The target is the acyl carrier protein of the oxytetracycline polyketide synthase from Streptomyces rimosus. Its binding site spans helices and neighbouring loops, where acidic side chains accompany a serine and a few hydrophobic residues.

Target sequence: MTLLTLSDLLTLLRECAGEEESIDLGGDVEDVAFDALGYDSLALLNTVGRIERDYGVQLGDDAVEKATTPRALIEMTNASLTGASPSAGGAARDK

Starting design, an 82-residue minibinder: SYQRRLIHLIRYNYRRYQAQKASGEPDYGKVRMIHRHFRRLLEALKAEPEPVDPELLRRFDRQLEEIRAFYLAVRAAYEANQ

Predicted structure:
Amino acid sequence: MTLLTLSDLLTLLRECAGEEESIDLGGDVEDVAFDALGYDSLALLNTVGRIERDYGVQLGDDAVEKATTPRALIEMTNASLTGASPSAGGAARDK
Amino acid sequence: SYQRRLIHLIRYNYRRYQAQKASGEPDYGKVRMIHRHFRRLLEALKAEPEPVDPELLRRFDRQLEEIRAFYLAVRAAYEANQ
Repeated sequence: MTLLTLSDLLTLLRECAGEEESIDLGGDVEDVAFDALGYDSLALLNTVGRIERDYGVQLGDDAVEKATTPRALIEMTNASLTGASPSAGGAARDK
Repeated sequence: SYQRRLIHLIRYNYRRYQAQKASGEPDYGKVRMIHRHFRRLLEALKAEPEPVDPELLRRFDRQLEEIRAFYLAVRAAYEANQ
């Protein structure tokens, strides 16, 4: 089972960033709030969607509100991956 | 659903705005981002093909007007002090 790493998350964040977003992901950003990185809520929602699709998980309707830093989002994602039975636990809250 | 998530985030950003307004010392950078988040989320909600309760959309439009007016006042005060 592949867990989400910081490197993989930073790749997704760069891909989901808009052209007008000036984000610096080169430093020690793991505990920096996404707002402080200049990453808006819609872009972060799209990043969550990519994670759900790529990793086969459901993170919940309030994932963006709860996971305010890269570390929090990684922990939320990996908790879902390791807590899930063989089913892709994403059906519980969606729909 | 995606629509439900948009609504959650719109409401979250309205609460953030209310906290800034109540503080008495609003942070220009935070207020600017709150306004941007709310506006973009509401635009995305309106672009969804699934119907949204028109009364809810009217409420969000009024809230955006509120946030925008506050943002412009905070920006003017910030620029006056530069």

The binder's first helix lies against target L45, D61, V64 and E65, while its second covers target D40, S41 and L42. Every structure and outcome here is a computed view of the interface, not a laboratory measurement.

## Round 1

Would the E25R and F38V variant be a stronger or a weaker candidate for binding the target?

Prediction: Stronger, it seems, and it becomes the running best. Neither binder position, 25 in a loop or 38 in helix 2, steadily touches the target before or after. Elsewhere, binder R39 gains a salt bridge to target E20 and binder H8 leaves target D61, but direct contacts do not explain the gain.

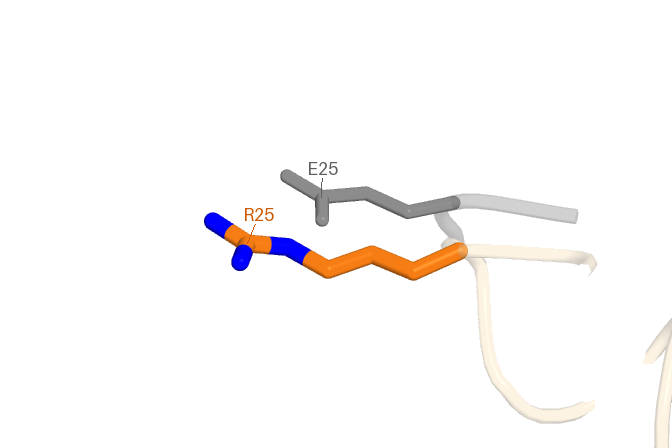
E25R, with no target residue near enough to draw; close-ups show old side chains in gray, new ones in orange and target residues in blue. Only one of the repeated predictions is pictured each time, with dashes for its possible hydrogen bonds; a bond that most other predictions lack is treated as absent in the text.

## Round 2

Do Y2F and M33H reduce how well the binder holds onto the target?

Prediction: Yes, the hold is greatly reduced. In helix 1, F2 keeps target L45 and adds L42. In helix 2, M33 lies across target D35, G38 and D40, whereas histidine reaches only D35, hydrogen bonding to its backbone. The lost coverage may matter, though the two substitutions cannot be separated.

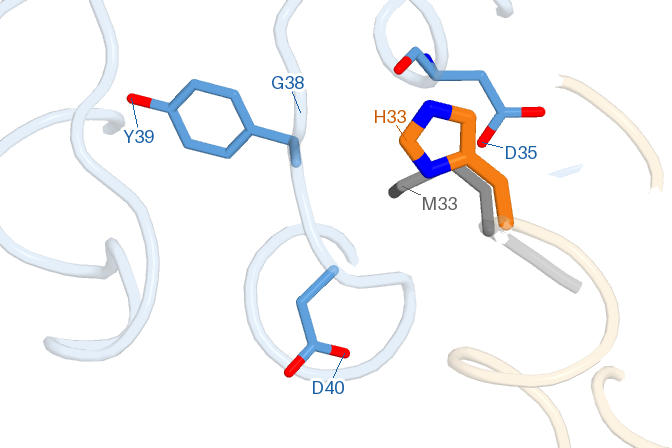
M33H beside target D35, G38, Y39 and D40.

## Round 3

Are L9Y, M33L and R36K likely to make the binder stickier toward the target?

Prediction: No, likely far less sticky. Binder Y9 keeps the leucine's contacts with target L45 and V64, adding L44 and a hydrogen bond to S41. In helix 2, however, L33 only grazes the loop that methionine covers, and K36 loses the arginine's faint contacts. Extra contacts at one position need not improve the whole interface.

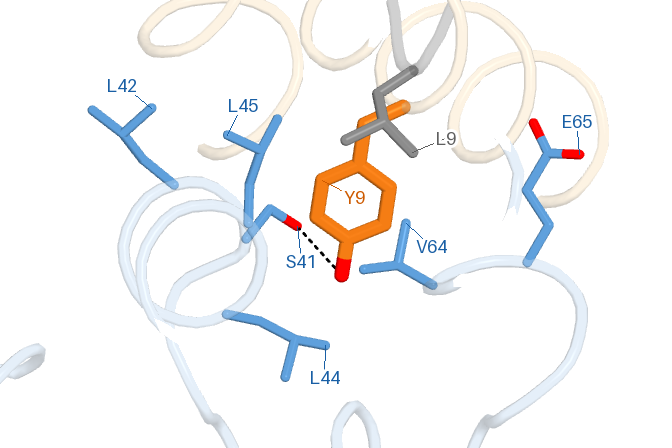
L9Y among target S41, L44, L45 and V64.

## Round 4

Are L6F and H8Y tolerated without loss of affinity?

Prediction: No, much affinity is lost. Both helix 1 rings reach further: F6 touches target L42 as well as L45, and Y8 rests on target D61, D62 and E65. Meanwhile binder L9 loses target L45, and binder L41 loses target L42. The added bulk may displace existing hydrophobic packing.

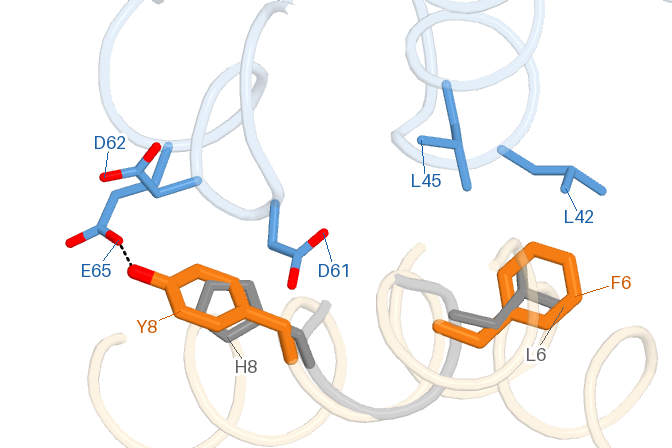
H8Y and L6F with target L42, L45, D61, D62 and E65.

## Round 5

Do Y17F, H37N and R40K leave the binding affinity intact?

Prediction: Affinity actually increases greatly, and all three enter the running best. In helix 2, N37 gives up the histidine's hydrogen bond to target D35, keeps the one to the S41 backbone and adds one to that serine's side chain. Binder K40 preserves the salt bridge to target D40, and position 17 has no steady contact either way. A compact polar group plausibly suits the serine, although N37 is not tested alone.

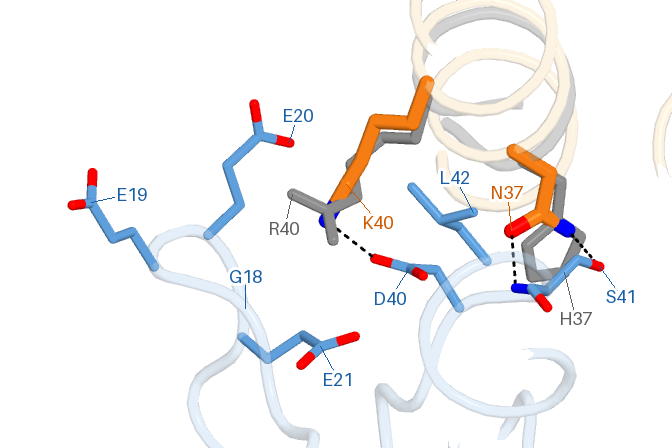
R40K and H37N near target D40, S41 and L42.

## Round 6

Would H8Y, K40R and E65A make the binder a stronger or a weaker candidate?

Prediction: Neither; it seems equivalent, so the running best stays. Binder Y8 keeps the hydrogen bond to target E65, and binder R40 the salt bridge to target D40. The binder's own position 65, in helix 3, makes no steady contact. Tolerance of H8Y here casts suspicion on L6F in round 4.

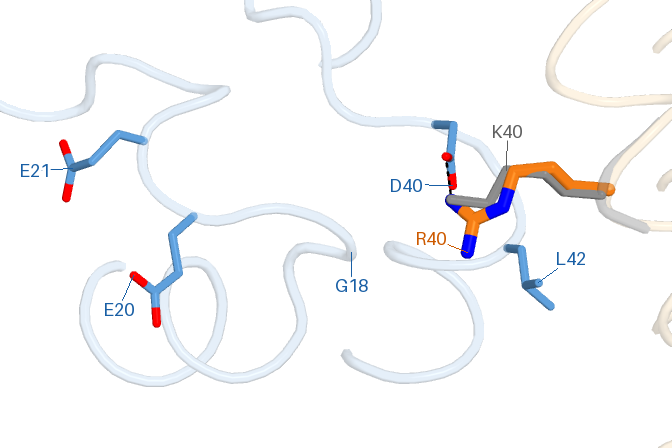
K40R beside target D40 and L42.

## Round 7

Do R5Y and R36N loosen the binder's hold on the target?

Prediction: Yes, the hold is much looser. Binder R5 forms salt bridges with target E52 and D61; tyrosine keeps the packing but replaces those bridges with a hydrogen bond to E52. Binder N36 loses the arginine's bridge to target D40 and its backbone bonds to E20 and G38. Removing positive charge from beside these acids is the likely cost.

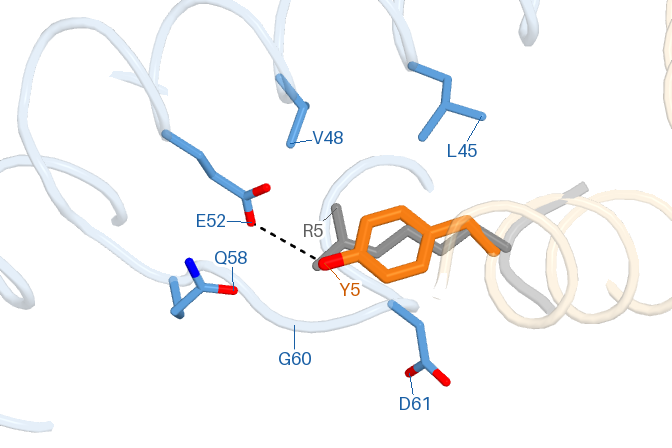
R5Y facing target L45, E52 and D61.

## Round 8

Are L6A and K30H likely to make the binder stickier?

Prediction: No, likely less sticky. Binder L6 rests against target L45, which the short alanine scarcely reaches, and binder R5 loses its bridge to target D61. Position 30 only brushes target D35 in either form. Taken with round 4, this suggests that leucine is a good size for position 6.

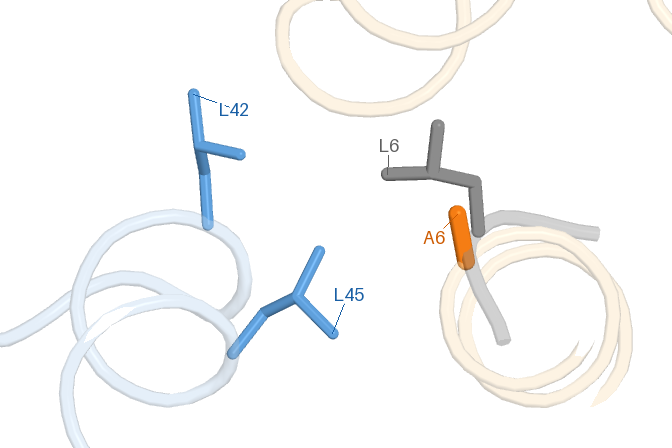
L6A next to target L42 and L45.

## Round 9

Can the binder take Y2M, R4H and N37R without losing affinity?

Prediction: No, the loss is large. The running best uses these positions to touch target L45, pair with D61 and hydrogen bond to S41. The variant cannot be placed reliably, so its contacts are unknown. Arginine may be too long for the space at position 37.

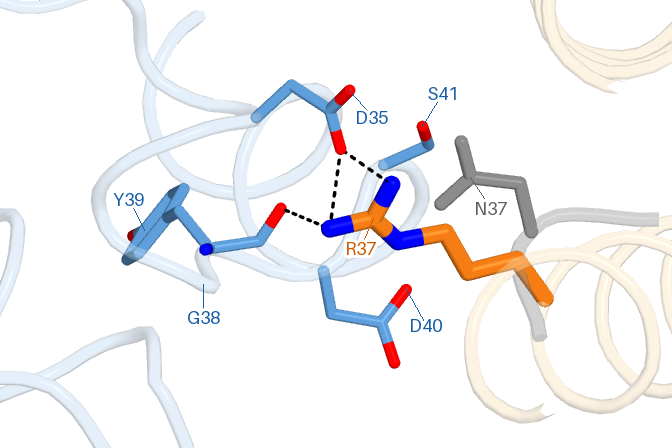
N37R with target D35, D40 and S41.

## Round 10

Do H8K and R15H leave affinity intact?

Prediction: Yes, affinity is about the same, and the running best stands. Both helix 1 positions give up polar bonds to target E65, with K8 lying against target D61 and D62. Those bonds may be dispensable, or offset by new ones such as a salt bridge from binder R32 to target E21.

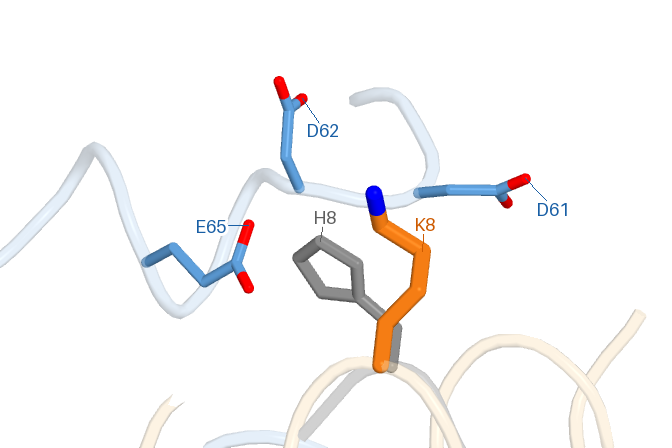
H8K near target D61, D62 and E65.

## Round 11

Would the R5N, H8I and K40H variant be a stronger or a weaker candidate?

Prediction: Much weaker, it seems. Binder N5 still touches target L45 but has no salt bridges to E52 and D61. Binder H40 replaces the bridge to target D40 with hydrogen bonds to D40 and E20, and binder I8 cannot hydrogen bond to target E65. Again, largely neutral side chains appear to be poor substitutes for charge pairs.

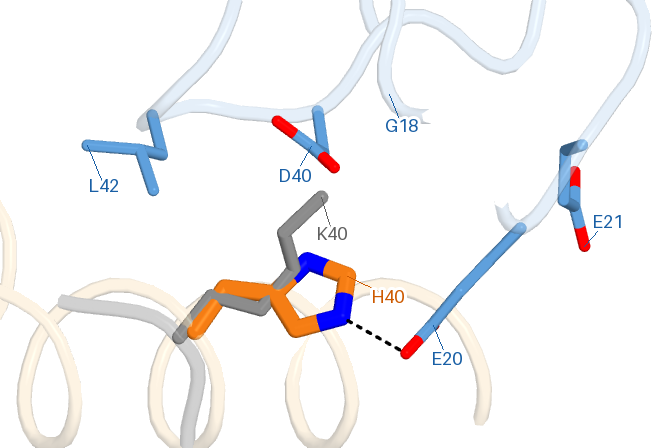
K40H among target E20, D40 and L42.

## Round 12

Do Y12F, R16K and M33N reduce the binder's hold?

Prediction: Yes, though only slightly. Binder F12 rests on target E65 as tyrosine does. Binder K16 loses the salt bridge to target D35, and N33 keeps just a trace of methionine's broad contact with target D35, G38, Y39 and D40. New contacts, including a hydrogen bond from binder Y2 to target N46, may soften the loss.

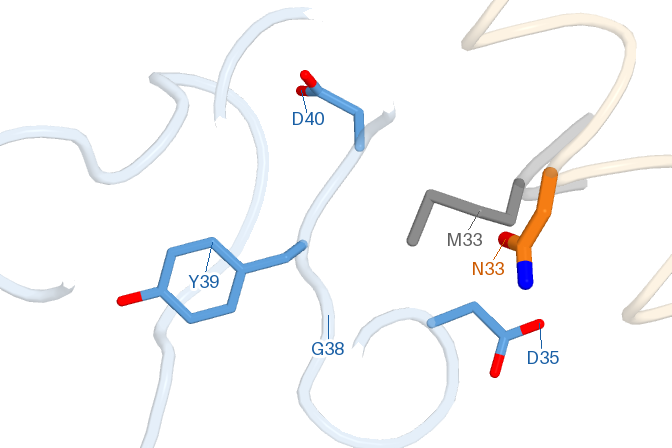
M33N opposite target D35, G38, Y39 and D40.

## Round 13

Are H8R, L9Q and N37Y likely to give a stickier binder?

Prediction: No, likely far less sticky. No dependable bound arrangement emerges, so we can reason only from the old contacts. Glutamine puts a polar group where binder L9 meets hydrophobic target L45 and V64, and tyrosine puts a large ring where binder N37 bonds to target S41. Either could disrupt the fit.

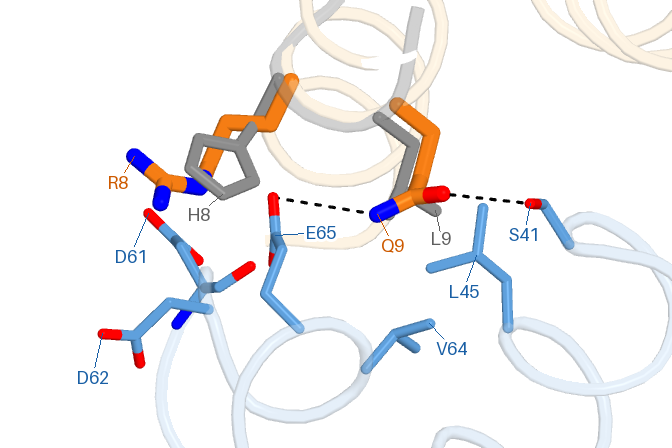
L9Q and H8R with target L45, D62, V64 and E65.

## Round 14

Are Y2T, N37R and R39H tolerated without loss of affinity?

Prediction: No, affinity falls steeply. The replaced binder residues contact target L45, S41 and E20, respectively, and the variant's placement is too uncertain to say what survives. N37R is shared with round 9, but both rounds also remove binder Y2, so the cause stays open.

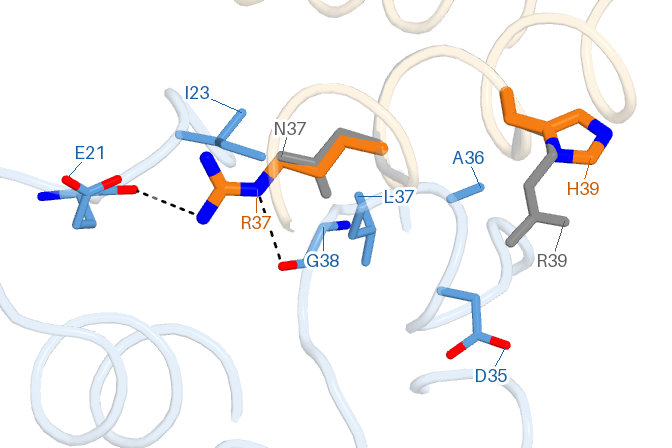
N37R and R39H near target E21, D35 and G38, with the old binder laid onto the new pose.

## Round 15

Do R5M, N13H and K40R leave affinity intact?

Prediction: No, affinity drops sharply. Binder H13 keeps the hydrogen bond to target S41, and binder R40 the bridge to target D40. Methionine at position 5 lies against target L45 and D61 just as arginine does, but cannot form salt bridges to E52 and D61. This suggests that position 5 needs charge as well as packing.

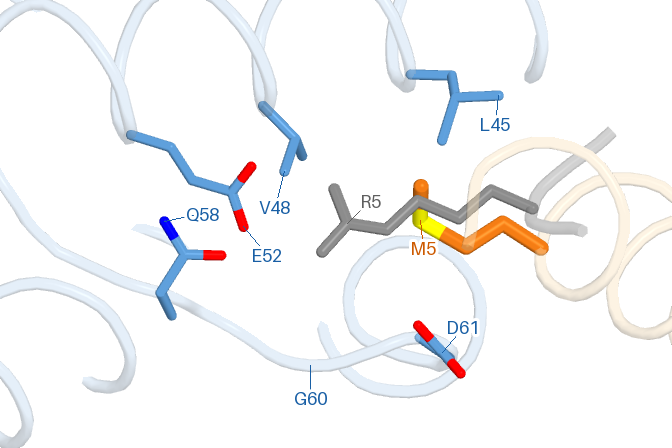
R5M beside target L45, E52 and D61.

## Round 16

Would N37K with L41I give a stronger or a weaker candidate?

Prediction: Far weaker, it seems. These helix 2 substitutions replace the asparagine bonded to target S41 and the leucine touching target L42, and the resulting complex is too uncertain to interpret. Another long side chain at 37 is suspect, though isoleucine's different branching could contribute.

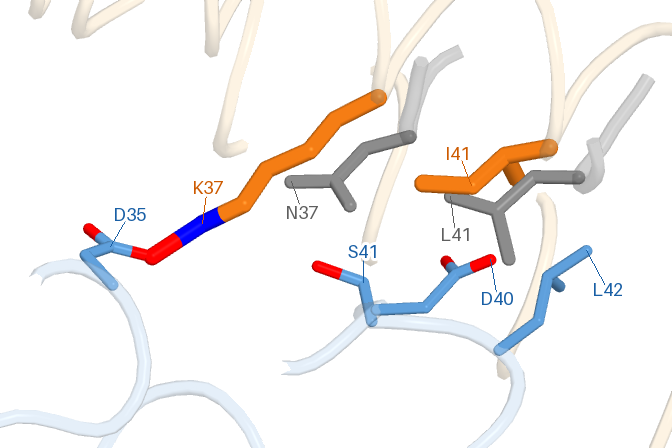
N37K and L41I with target D35, D40, S41 and L42.

## Round 17

Do N37S, K40R and E50R reduce how well the binder holds on?

Prediction: No, the hold becomes firmer, and this is the new running best. Binder S37 keeps the hydrogen bonds to the backbone and side chain of target S41 with less bulk. Binder R40 retains target D40 and L42 and also reaches E19, while loop position 50 makes no steady contact. Serine's fit, arginine's reach or the added positive charge could each help.

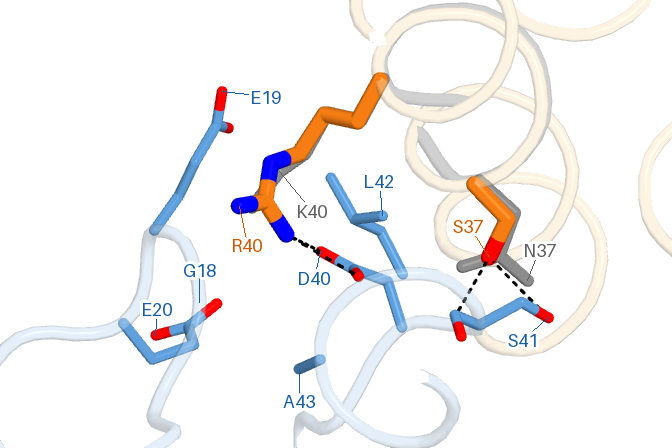
K40R and N37S against target E19, D40, S41 and L42.

## Round 18

Are Y12F, N13H and S37H likely to make the binder stickier?

Prediction: No, likely less sticky. Binder F12 still touches target E65, and binder H13 still bonds to target S41. Histidine at 37 regains target D35 but loses the hydrogen bond to the S41 side chain. That reverses the exchange of round 5 and suggests the serine is the more valuable partner.

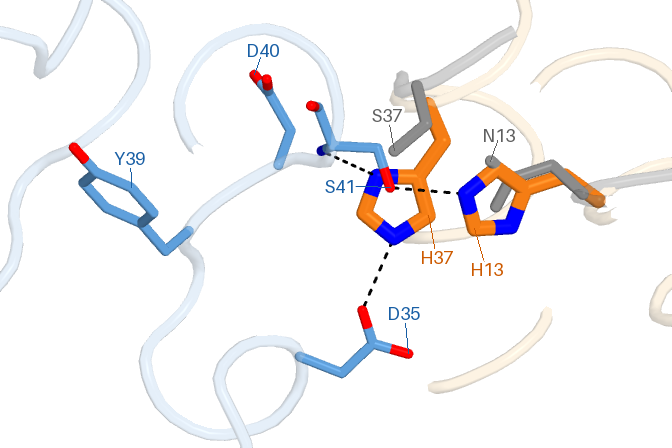
S37H and N13H around target D35, D40 and S41.

## Round 19

Are Y12L, E43A and R68E tolerated without loss of affinity?

Prediction: Yes, with affinity essentially unchanged, so they are not carried forward. Binder L12 takes over the tyrosine's packing against target E65, suggesting that a ring is optional there. Binder positions 43 in helix 2 and 68 in helix 3 have no steady target contact before or after.

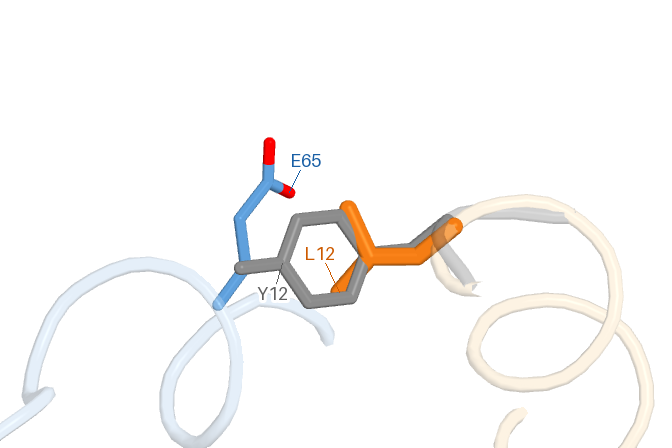
Y12L beside target E65.

## The resulting design

The overall best comes from round 17 and is predicted to bind far better than the start. It carries Y17F, E25R, H37S, F38V and E50R, with position 40 back to its original arginine.

Final sequence: SYQRRLIHLIRYNYRRFQAQKASGRPDYGKVRMIHRSVRRLLEALKAEPRPVDPELLRRFDRQLEEIRAFYLAVRAAYEANQ

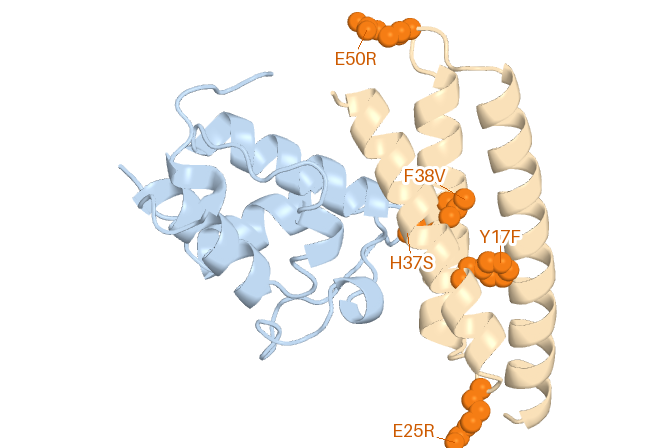
The whole final complex, with the target pale blue, the binder pale orange and side chains that differ from the start as orange spheres.

So what does this target want from a binder? The predictions favor a small polar residue at binder position 37, serine or asparagine, that bonds to both the backbone and side chain of target S41. They favor positive charge facing the acids: arginine at 5 for target E52 and D61, arginine or lysine at 40 for target D40, and probably arginine at 36. They also favor leucines at 6, 9 and 41 against target L42, L45 and V64, and methionine at 33 along the loop around target G38. Binder positions 8, 12 and 15 look more forgiving.

Because the substitutions come in groups, these preferences are inferences. On that evidence, the predictions favor avoiding long or bulky side chains at 37, neutral ones at 5, polar ones at 9, and anything much larger or smaller than leucine at 6.